# Side-chain swaps in a minibinder against methylthioribulose-1-phosphate dehydratase

The target is methylthioribulose-1-phosphate dehydratase from Yersinia pseudotuberculosis serotype IB.

Target sequence: MTENRQLGALLAACHWIGEKGWCPATGGNMSLRLDLAHCLITESGKDKGSLAAEDFLLVETANNHVPSGRTPSAETGLHTLLYRLYPEIQAVLHTHSVNATVLSRVERSNALVLQGYEMQKSLSGQRSHLDAVVIPIFDNDQDIPVLAQRVAAYADNRPLQYGFLVRGHGLYCWGNSVVEARRHLEGLEFLFQCELQRRLFDVNSNVDVKPNVDVNPNVEAK

Starting binder sequence: MLERIRDRVSAKAYDNLRIVERMAESEEELEELVEALDEADPEDLDEVVREQLDEIAERQERRAR

Backbone model:
């Protein structure tokens, strides 16, 4: 009964994310797993820098149902998908930072590959700057069930590890605790900024960065 | 258990009640909620639920800081 005590930690993370400017104009949403069948998700239209506990909705992960009949964020389906795919996930963070948004457009392939940065070690399981960190990029879609289906189809073939980008939209990332989700978000934002700045300094070189993995996250049907 | 309160509170308060019920740390905390709801005047039920939710979140936030 006492193991799921992370609402206050999620609130602190949301306030920190708001201070970073990664959820401008009330964009983004954050969620917390309560058990295998339920999560809490931020209500739409709330400023993340000033959230209160009452700004979260209880959602059934299987069907996105809100027991009170209130309407959750349209993007709830991406959170609940992740909770269904990976029982160990405890928090999911969706942000609209400038770096994530721009990088998802600048990278013309369907995956961002990060390599050569010490801060890759902030991501659980990464032990060396020489590891390749693969962040899939999905085309944006206002039909969230369709977008969720694309993410699910990708996951059937390859595990989603730390997060994914939605082109021109933002980042979804997660962790097995609020602390881990927050560390993954901070680490990824650092790496995105580094990668964007590196690409700016390389603009006059004829070197393109290409993914080394056979990944196509934008397949809708098979 | 607390479904009998659904029609006596706002939709938002009912959502908060469901959250408090799932976030309670102990049987004592649940018993305190039930007692407060049973003793409260009907016009105060929304506030009783909100106060309990805020107390849980504040305790956890202090722990996280």
């Amino acid at each position: 009964m006492t193991e799921n005590r992370q609402l206050g930690a999620l609130l602190a993370a949301c306030h920190w994310i708001g201070e970073k400017g990664w959820c401008p104009a009330t964009g983004g949403n954050m969620s917390l797993r309560l058990d295998l069948a339920h999560c809490l998700i931020t209500e739409s239209g709330k400023d993340k820098g000033s959230l209160a506990a009452e700004d979260f909705l209880l959602v059934e992960t299987a069907n996105n149902h809100v027991p009170s009949g209130r309407t959750p964020s349209a993007e709830t389906g991406l959170h609940t998908l992740l909770y269904r795919l990976y029982p160990e996930i405890q928090a999911v963070l969706h942000t609209h930072s400038v770096n994530a948004t721009v990088l998802s457009r600048v990278e013309r392939s369907n995956a961002l590959v990060l390599q050569g940065y010490e801060m890759q070690k902030s991501l659980s399981g990464q032990r060396s700057h020489l590891d390749a960190v693969v962040i899939p990029i999905f085309d944006n879609d206002q039909d969230i069930p369709v977008l969720a289906q694309r993410v699910a189809a990708y996951a059937d073939n390859r595990p989603l590890q730390y997060g994914f980008l939605v082109r021109g939209h933002g980042l979804y990332c997660w962790g097995n605790s609020v602390v881990e989700a927050r560390r993954h978000l901070e680490g990824l934002e650092f790496l995105f900024q580094c990668e964007l700045q590196r690409r700016l300094f390389d603009v006059n070189s004829n070197v393109d960065v290409k993914p080394n993995v056979d990944v196509n996250p934008n397949v809708e049907a098979k | 258990m607390l479904e009998r309160i659904r029609d006596r509170v706002s939709a938002k308060a009912y959502d908060n009640l469901r959250i408090v019920e799932r976030m309670a740390e102990s049987e004592e905390e649940l018993e305190e909620l039930v007692e407060a709801l049973d003793e409260a005047d009907p016009e105060d039920l929304d506030e009783v639920v909100r106060e309990q939710l805020d107390e849980i979140a504040e305790r956890q936030e202090r722990r996280a800081r």

All structures and binding changes described here are computed predictions for each variant, not measurements.

## Trial 1

The binder is altered by Asp15 to Asn, Met23 to Glu and Glu61 to Ala. Its predicted grip stays about as it was, and the starting design remains the baseline. The binder settles in a different orientation: position 15 loses its hydrogen bond to target Ser68 and salt bridge to Arg70, while positions 23 and 61 leave target Leu7 and Gly8.

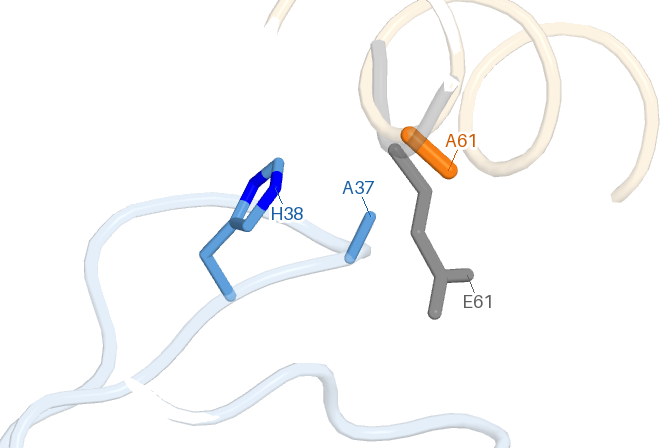
Glu61 to Ala, with the old binder overlaid on the new pose, the old side chain gray, the new orange, and target Ala37 and His38 blue. These views use one predicted model apiece and draw its polar contacts as dashes; the text counts only contacts that most of the models share.

## Trial 2

For the Arg22 to Tyr and Gln60 to Tyr variant, predicted binding deteriorates sharply. In the baseline, binder Arg22 pairs with target Asp35, and binder Gln60 hydrogen-bonds to the target backbone at Arg5, Leu7 and Gly8. With both replaced, the binder cannot be placed reliably, and neither swap can be singled out.

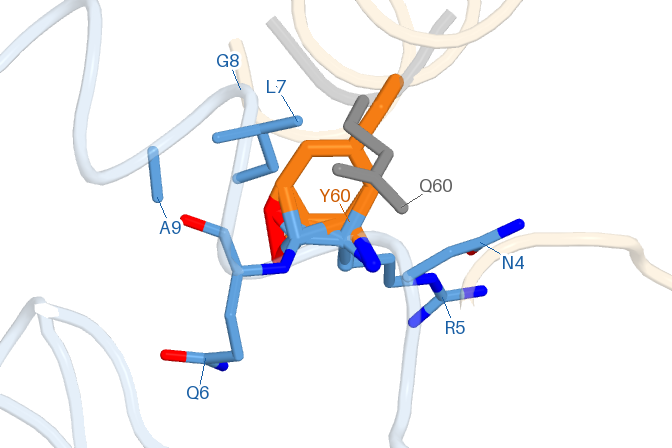
Gln60 to Tyr beside target residues Asn4 through Ala9.

## Trial 3

Asp15 to Asn with Arg22 to Tyr is worth a look, because it greatly improves predicted binding. Binder Asn15 trades the salt bridge to target Arg70 for hydrogen bonds to the backbone of Phe56 and Leu58, a strand suited to an amide that both donates and accepts. Binder Tyr22 lies against target Leu34, Asp35 and His38, hydrogen-bonding to the latter two. Both swaps enter the baseline.

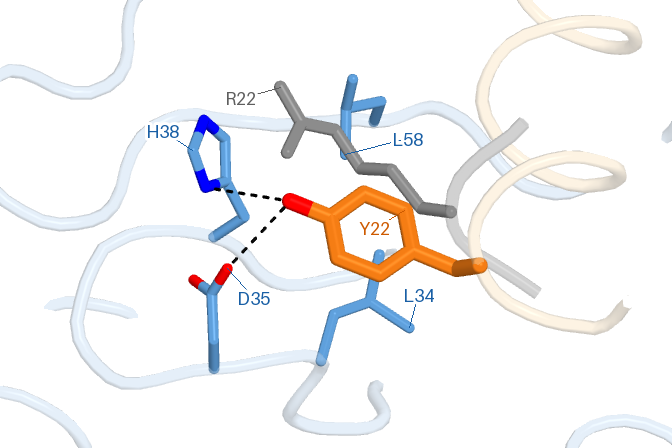
Arg22 to Tyr among target Leu34, Asp35, His38 and Leu58.

## Trial 4

For Glu25 to Asp, computed binding is slightly higher, and the swap is kept. This binder loop position has no stable contact beforehand and only grazes target Met1 afterward. Elsewhere, binder Glu61 loses a hydrogen bond to target His15. The contacts do not explain the gain.

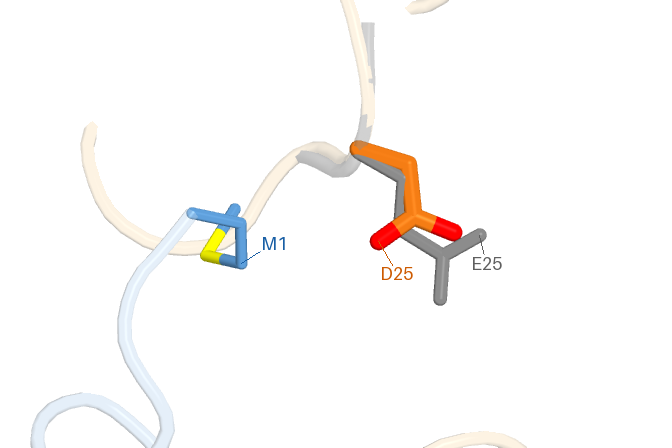
Glu25 to Asp near target Met1.

## Trial 5

The binder takes Ile19 to Tyr, Ala57 to Asp and Ala64 to Leu. Its modelled grip is thereby much loosened, with no dependable placement. In the baseline, Ile19 rests on target Leu40 and Phe56, binder Ala57 skims target Gly8, Leu11 and Ala53, and binder Ala64 meets target Ala9. Added bulk or charge may fit these largely nonpolar spots poorly.

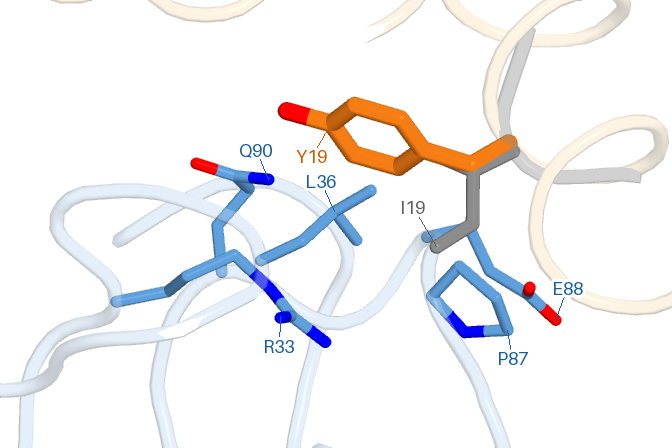
Ile19 to Tyr, with the old binder overlaid on the new pose, near target Arg33, Leu36 and Glu88.

## Trial 6

With Asn15 to Asp, binding is predicted to persist nearly unchanged, so Asn15 stays. Aspartate gives up the backbone hydrogen bonds to target Phe56 and Leu58 for one to Ser68, while binder Lys12 gains bonds to the target backbone at Glu54 and Phe56. This tolerated reversal suggests that Tyr22 supplies most of the gain in trial 3, and that Tyr60 is the likelier problem in trial 2.

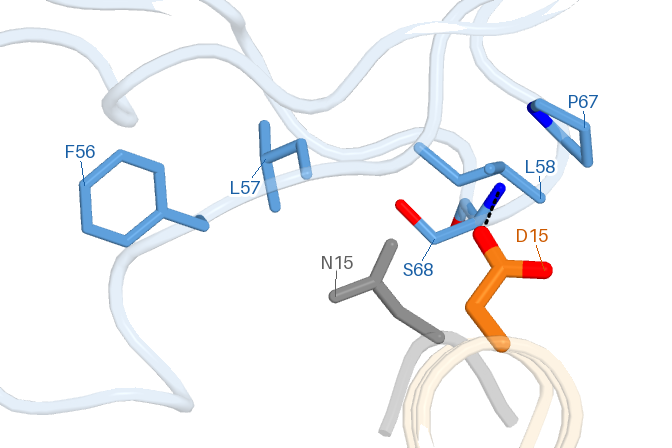
Asn15 to Asp beside target Phe56, Leu58 and Ser68.

## Trial 7

The combination of Lys12 to Arg, Asn15 to Asp and Tyr22 to Ile merits attention, because it severely impairs predicted binding. Binder Ile22 still touches target Leu34 and His38 but lacks tyrosine's hydrogen bonds. Binder Arg12 pairs with target Glu43 yet sits near the positive Lys46 and Arg70. Since Asp15 alone is tolerated, the other two swaps are the stronger suspects.

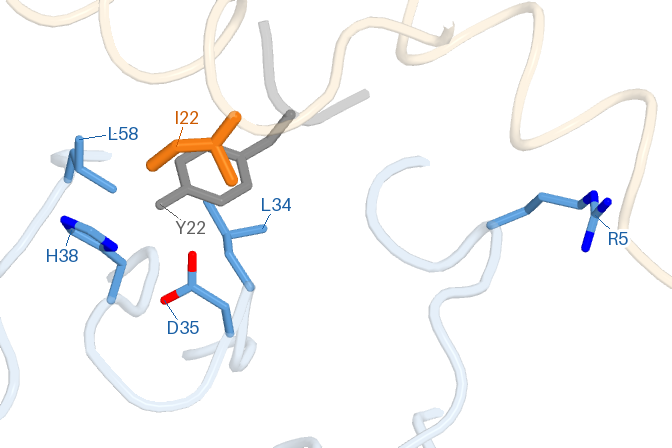
Tyr22 to Ile among target Leu34, Asp35, His38 and Leu58.

## Trial 8

For Met23 to Glu, Leu30 to Val and Glu61 to Ala, expected binding is slightly higher, and all three join the baseline. Binder Glu23 keeps methionine's contact with target Arg5 and Leu7 and adds hydrogen bonds to the backbone of Arg5, Gln6 and Leu7. This may help, since a helix's start offers unpaired NH groups, though no swap is isolated. Binder position 30 stays off the interface, and Ala61 retains target Gly8 but loses Ala12.

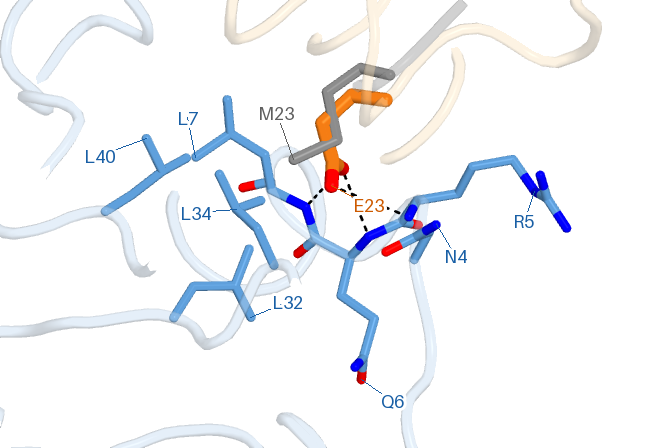
Met23 to Glu beside target Arg5, Gln6 and Leu7.

## Trial 9

The binder is changed by Asn15 to Phe and Ala61 to Glu. Its predicted hold weakens greatly, and no trustworthy bound arrangement emerges. A phenyl ring cannot replace the amide's hydrogen bonds to target Phe56 and Leu58, and may crowd that strand. Binder Glu61, present in earlier baselines beside target Gly8, seems the less likely cause.

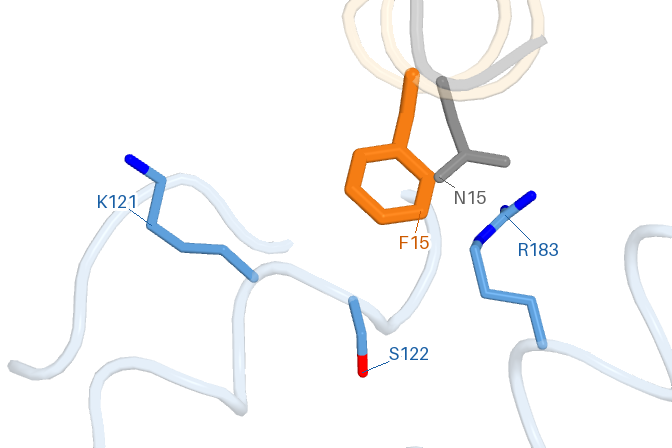
Asn15 to Phe, with the old binder overlaid on the new pose, near target Lys121, Ser122 and Arg183.

## Trial 10

For the Asp7 to Arg, Tyr22 to Phe and Glu23 to Phe variant, modelled binding deteriorates. Lacking a hydroxyl, binder Phe22 loses the hydrogen bonds to target Asp35 and His38. Binder Phe23 reaches target Leu32, Leu34 and Leu40 but forfeits the backbone bonds, while position 7 makes no lasting contact either way. The extra nonpolar contact apparently does not repay the polar losses.

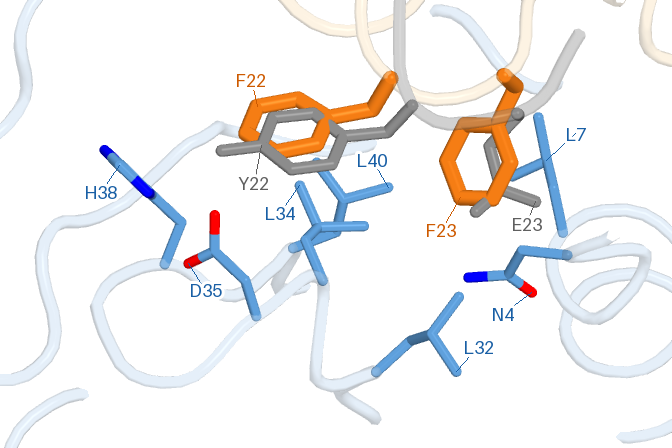
Glu23 to Phe and Tyr22 to Phe among target Leu7, Leu34, Asp35 and His38.

## Trial 11

Gln60 to Asn is of interest, because it hardly moves predicted binding. The shorter amide still lies against target Arg5 but no longer hydrogen-bonds to the backbone of Leu7 and Gly8, so those bonds appear dispensable here. The baseline keeps Gln60.

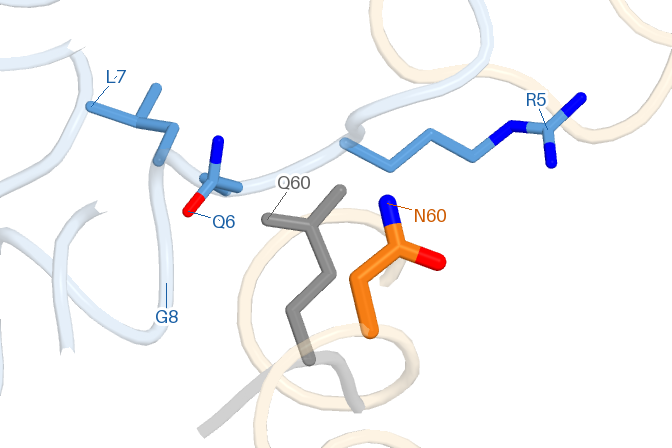
Gln60 to Asn beside target Arg5, Gln6, Leu7 and Gly8.

## Trial 12

For Asn15 to Thr, computed binding is far lower, and the binder's placement becomes uncertain. This lone swap shows that position 15 is sensitive even though it accepts aspartate. Threonine branches close to the backbone, so it may suit the binder helix poorly or fall short of the target backbone at Phe56, Leu58 and Ser68.

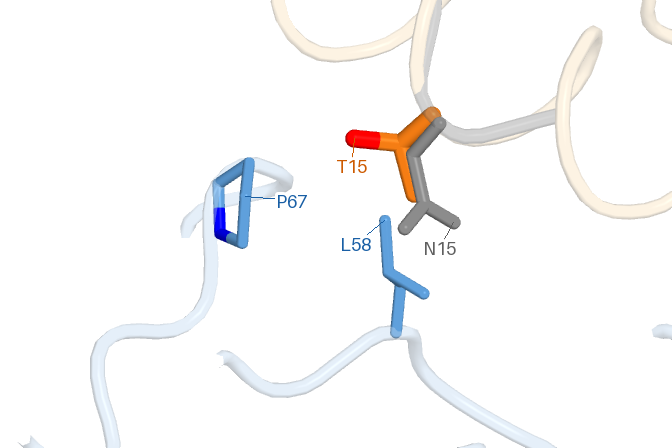
Asn15 to Thr, with the old binder overlaid on the new pose, near target Leu58 and Pro67.

## Trial 13

The binder receives Asn15 to Gln, Glu23 to Gln and Leu45 to Arg. Its predicted grip is thereby tightened, and this variant becomes the baseline. Binder Gln15 preserves the bonds to target Phe56 and Leu58 and adds one to Ser68. Binder Gln23 bonds to the target backbone at Asn4, Gln6 and Leu7. Position 45 has no stable target contact before or after.

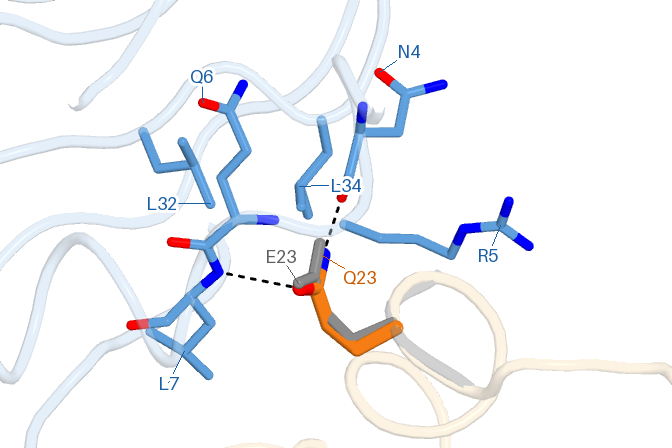
Glu23 to Gln beside target Asn4, Arg5, Gln6 and Leu7.

## Trial 14

With Gln15 to Asn and Gln23 to Glu, binding is expected to remain about the same, and both glutamines stay. Binder Asn15 still bonds to the target strand, and binder Glu23 to the target backbone from Arg5 to Leu7. Of the swaps in trial 13, only Arg45 remains, which suggests that it contributes to that gain, although the contacts do not show how.

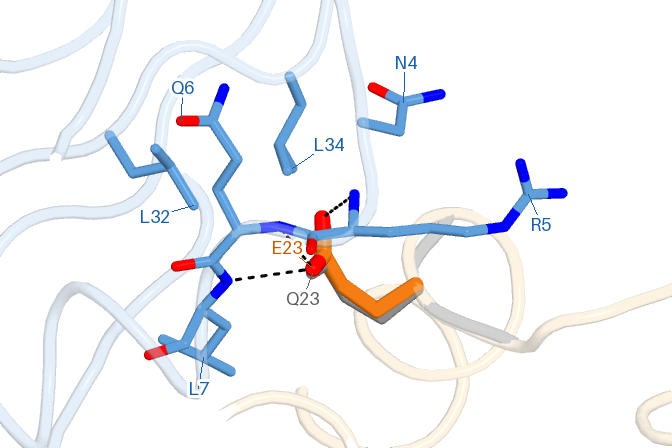
Gln23 to Glu beside target Asn4, Arg5, Gln6 and Leu7.

## Trial 15

The set of Arg6 to Glu, Tyr22 to Phe and Gln23 to Met deserves a look, because it slightly impairs predicted binding. Binder Phe22 stays against target Leu34 and Asp35, and binder Met23 against target Arg5 and Leu7, but both positions lose their hydrogen bonds. Position 6 remains off the interface. As in trial 10, the missing polar groups plausibly account for the decline.

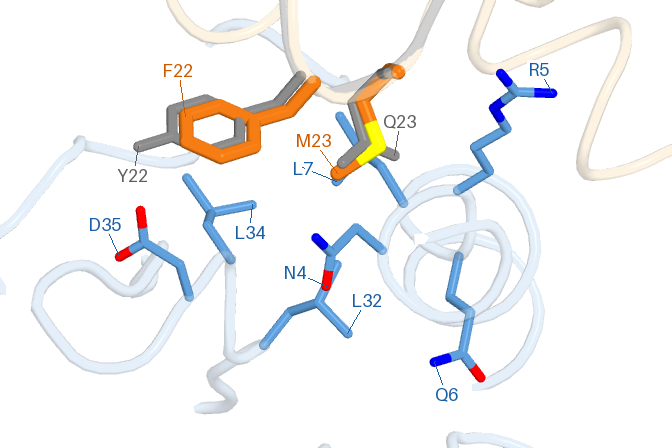
Gln23 to Met and Tyr22 to Phe among target Arg5, Leu7, Leu34 and Asp35.

## Trial 16

For Lys12 to Asp and Asn16 to Arg, modelled binding is steady, and the baseline stands. Binder position 12 switches its salt bridge from target Glu54 to Arg70, while binder Arg16 brings a positive charge near that same arginine. Binder Arg50 pairs with target Glu54, but binder Gln15 loses part of its strand contact. These changes may roughly cancel.

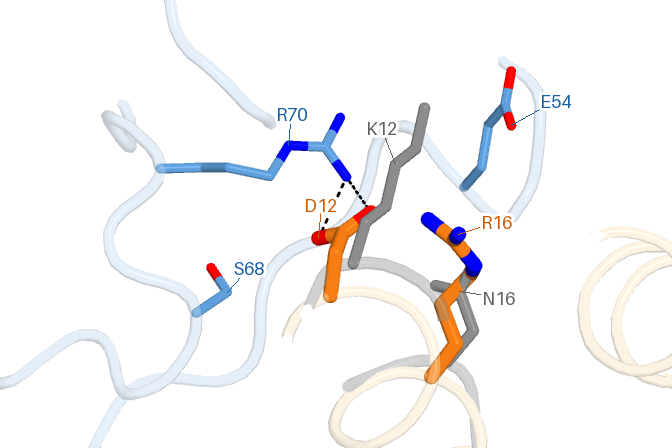
Lys12 to Asp and Asn16 to Arg near target Glu54, Ser68 and Arg70.

## Trial 17

The binder is altered by Gln15 to Asp, Glu21 to Asp and Gln23 to Ala. Its computed grip is thereby greatly loosened. Binder Asp15 pairs with target Arg70 but loses the bond to Phe56, and binder Asp21 only brushes target Met1. Binder Ala23 gives up all of glutamine's hydrogen bonds. Given the earlier tolerance of Asp15, shortening position 23 is a plausible but unisolated cause.

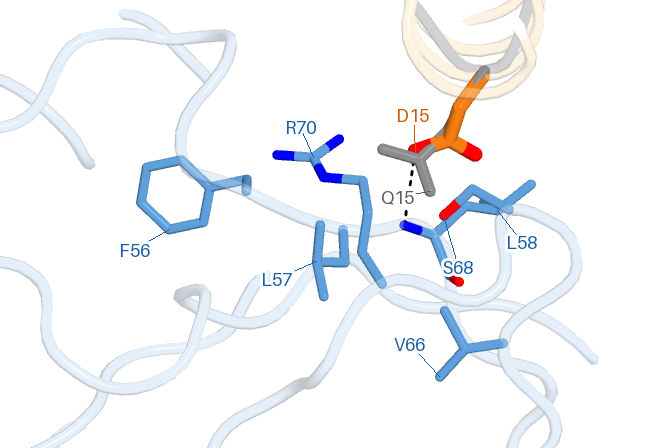
Gln15 to Asp beside target Phe56, Leu58, Ser68 and Arg70.

## Trial 18

For the Gln15 to Asn and Tyr22 to Lys variant, predicted binding deteriorates steeply. The binder sits differently, and neither new residue holds a target contact. Asn15 serves well in earlier baselines, so suspicion falls on lysine, whose flexible, charged chain may not reproduce the ring's fit against target Leu34 and Asp35.

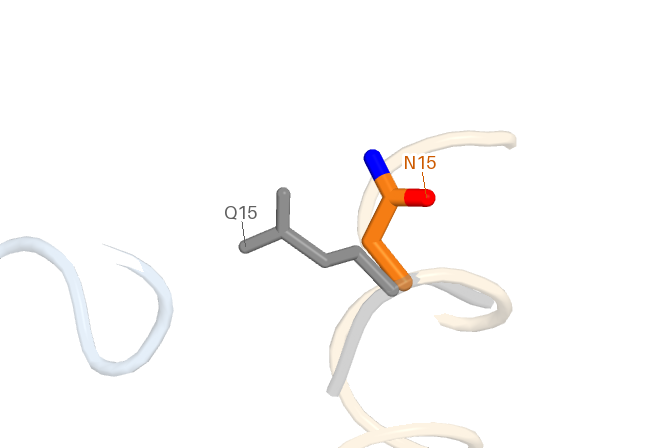
Gln15 to Asn, with the old binder overlaid on the new pose and no target residue near enough to draw.

## Trial 19

Combining Tyr22 to Leu, Ala24 to Gly and Gln60 to Arg is instructive, because it strongly impairs predicted binding and leaves the binder's position unresolved. Leucine cannot make tyrosine's hydrogen bonds to target Asp35 and His38, glycine may loosen the binder loop, and arginine could repel target Arg5. These effects cannot be separated, and the baseline is retained.

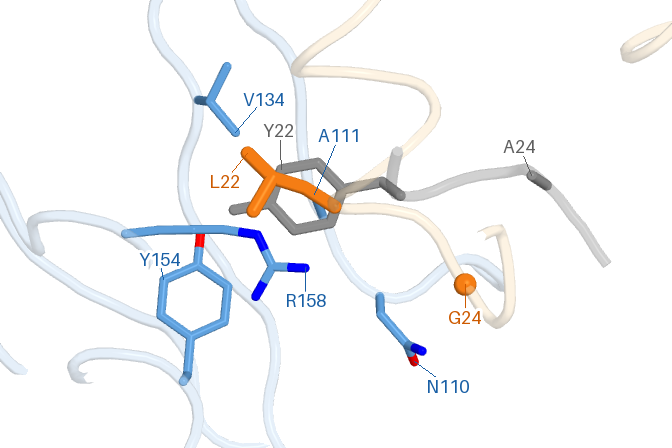
Tyr22 to Leu and Ala24 to Gly, with the old binder overlaid on the new pose, near target Asn110, Val134 and Tyr154.

## The resulting design and what the target favors

The best design comes from trial 13 and is predicted to bind far better than the start, with a confidently modelled interface. It carries Asp15 to Gln, Arg22 to Tyr, Met23 to Gln, Glu25 to Asp, Leu30 to Val, Leu45 to Arg and Glu61 to Ala.

Final binder sequence: MLERIRDRVSAKAYQNLRIVEYQADSEEEVEELVEALDEADPEDRDEVVREQLDEIAERQARRAR

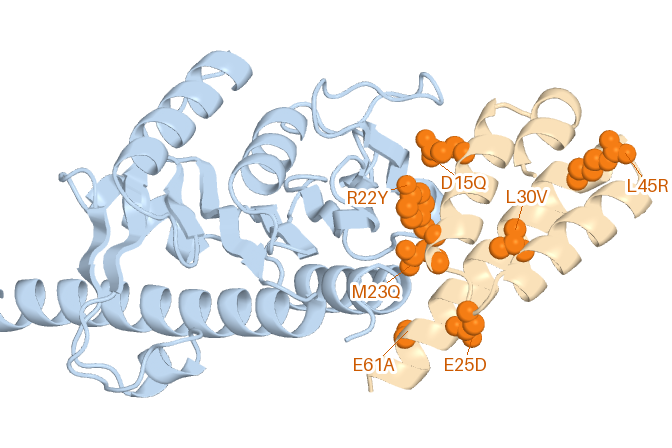
The final complex, with the target pale blue, the binder pale orange and side chains that differ from the start as orange spheres.

The predictions favor side chains that combine packing with hydrogen bonding at binder positions 15, 22 and 23, all on one helix. Position 22 does best with tyrosine, which rests on target Leu34 and bonds to Asp35 and His38. Position 15 favors glutamine or asparagine against the target backbone at Phe56 and Leu58, and tolerates aspartate. Position 23 favors glutamine or glutamate at the start of the target helix around Gln6 and Leu7. In support, binder Ile19 covers target Leu40, an amide at position 60 meets target Arg5, and binder Ala61 sits against target Gly8.

The predictions most directly disfavor threonine at position 15. On the weaker evidence of combined swaps, they also argue against phenylalanine at 15, any replacement tried for Tyr22, nonpolar residues at 23, tyrosine or arginine at 60, and added bulk or charge across 19, 57 and 64.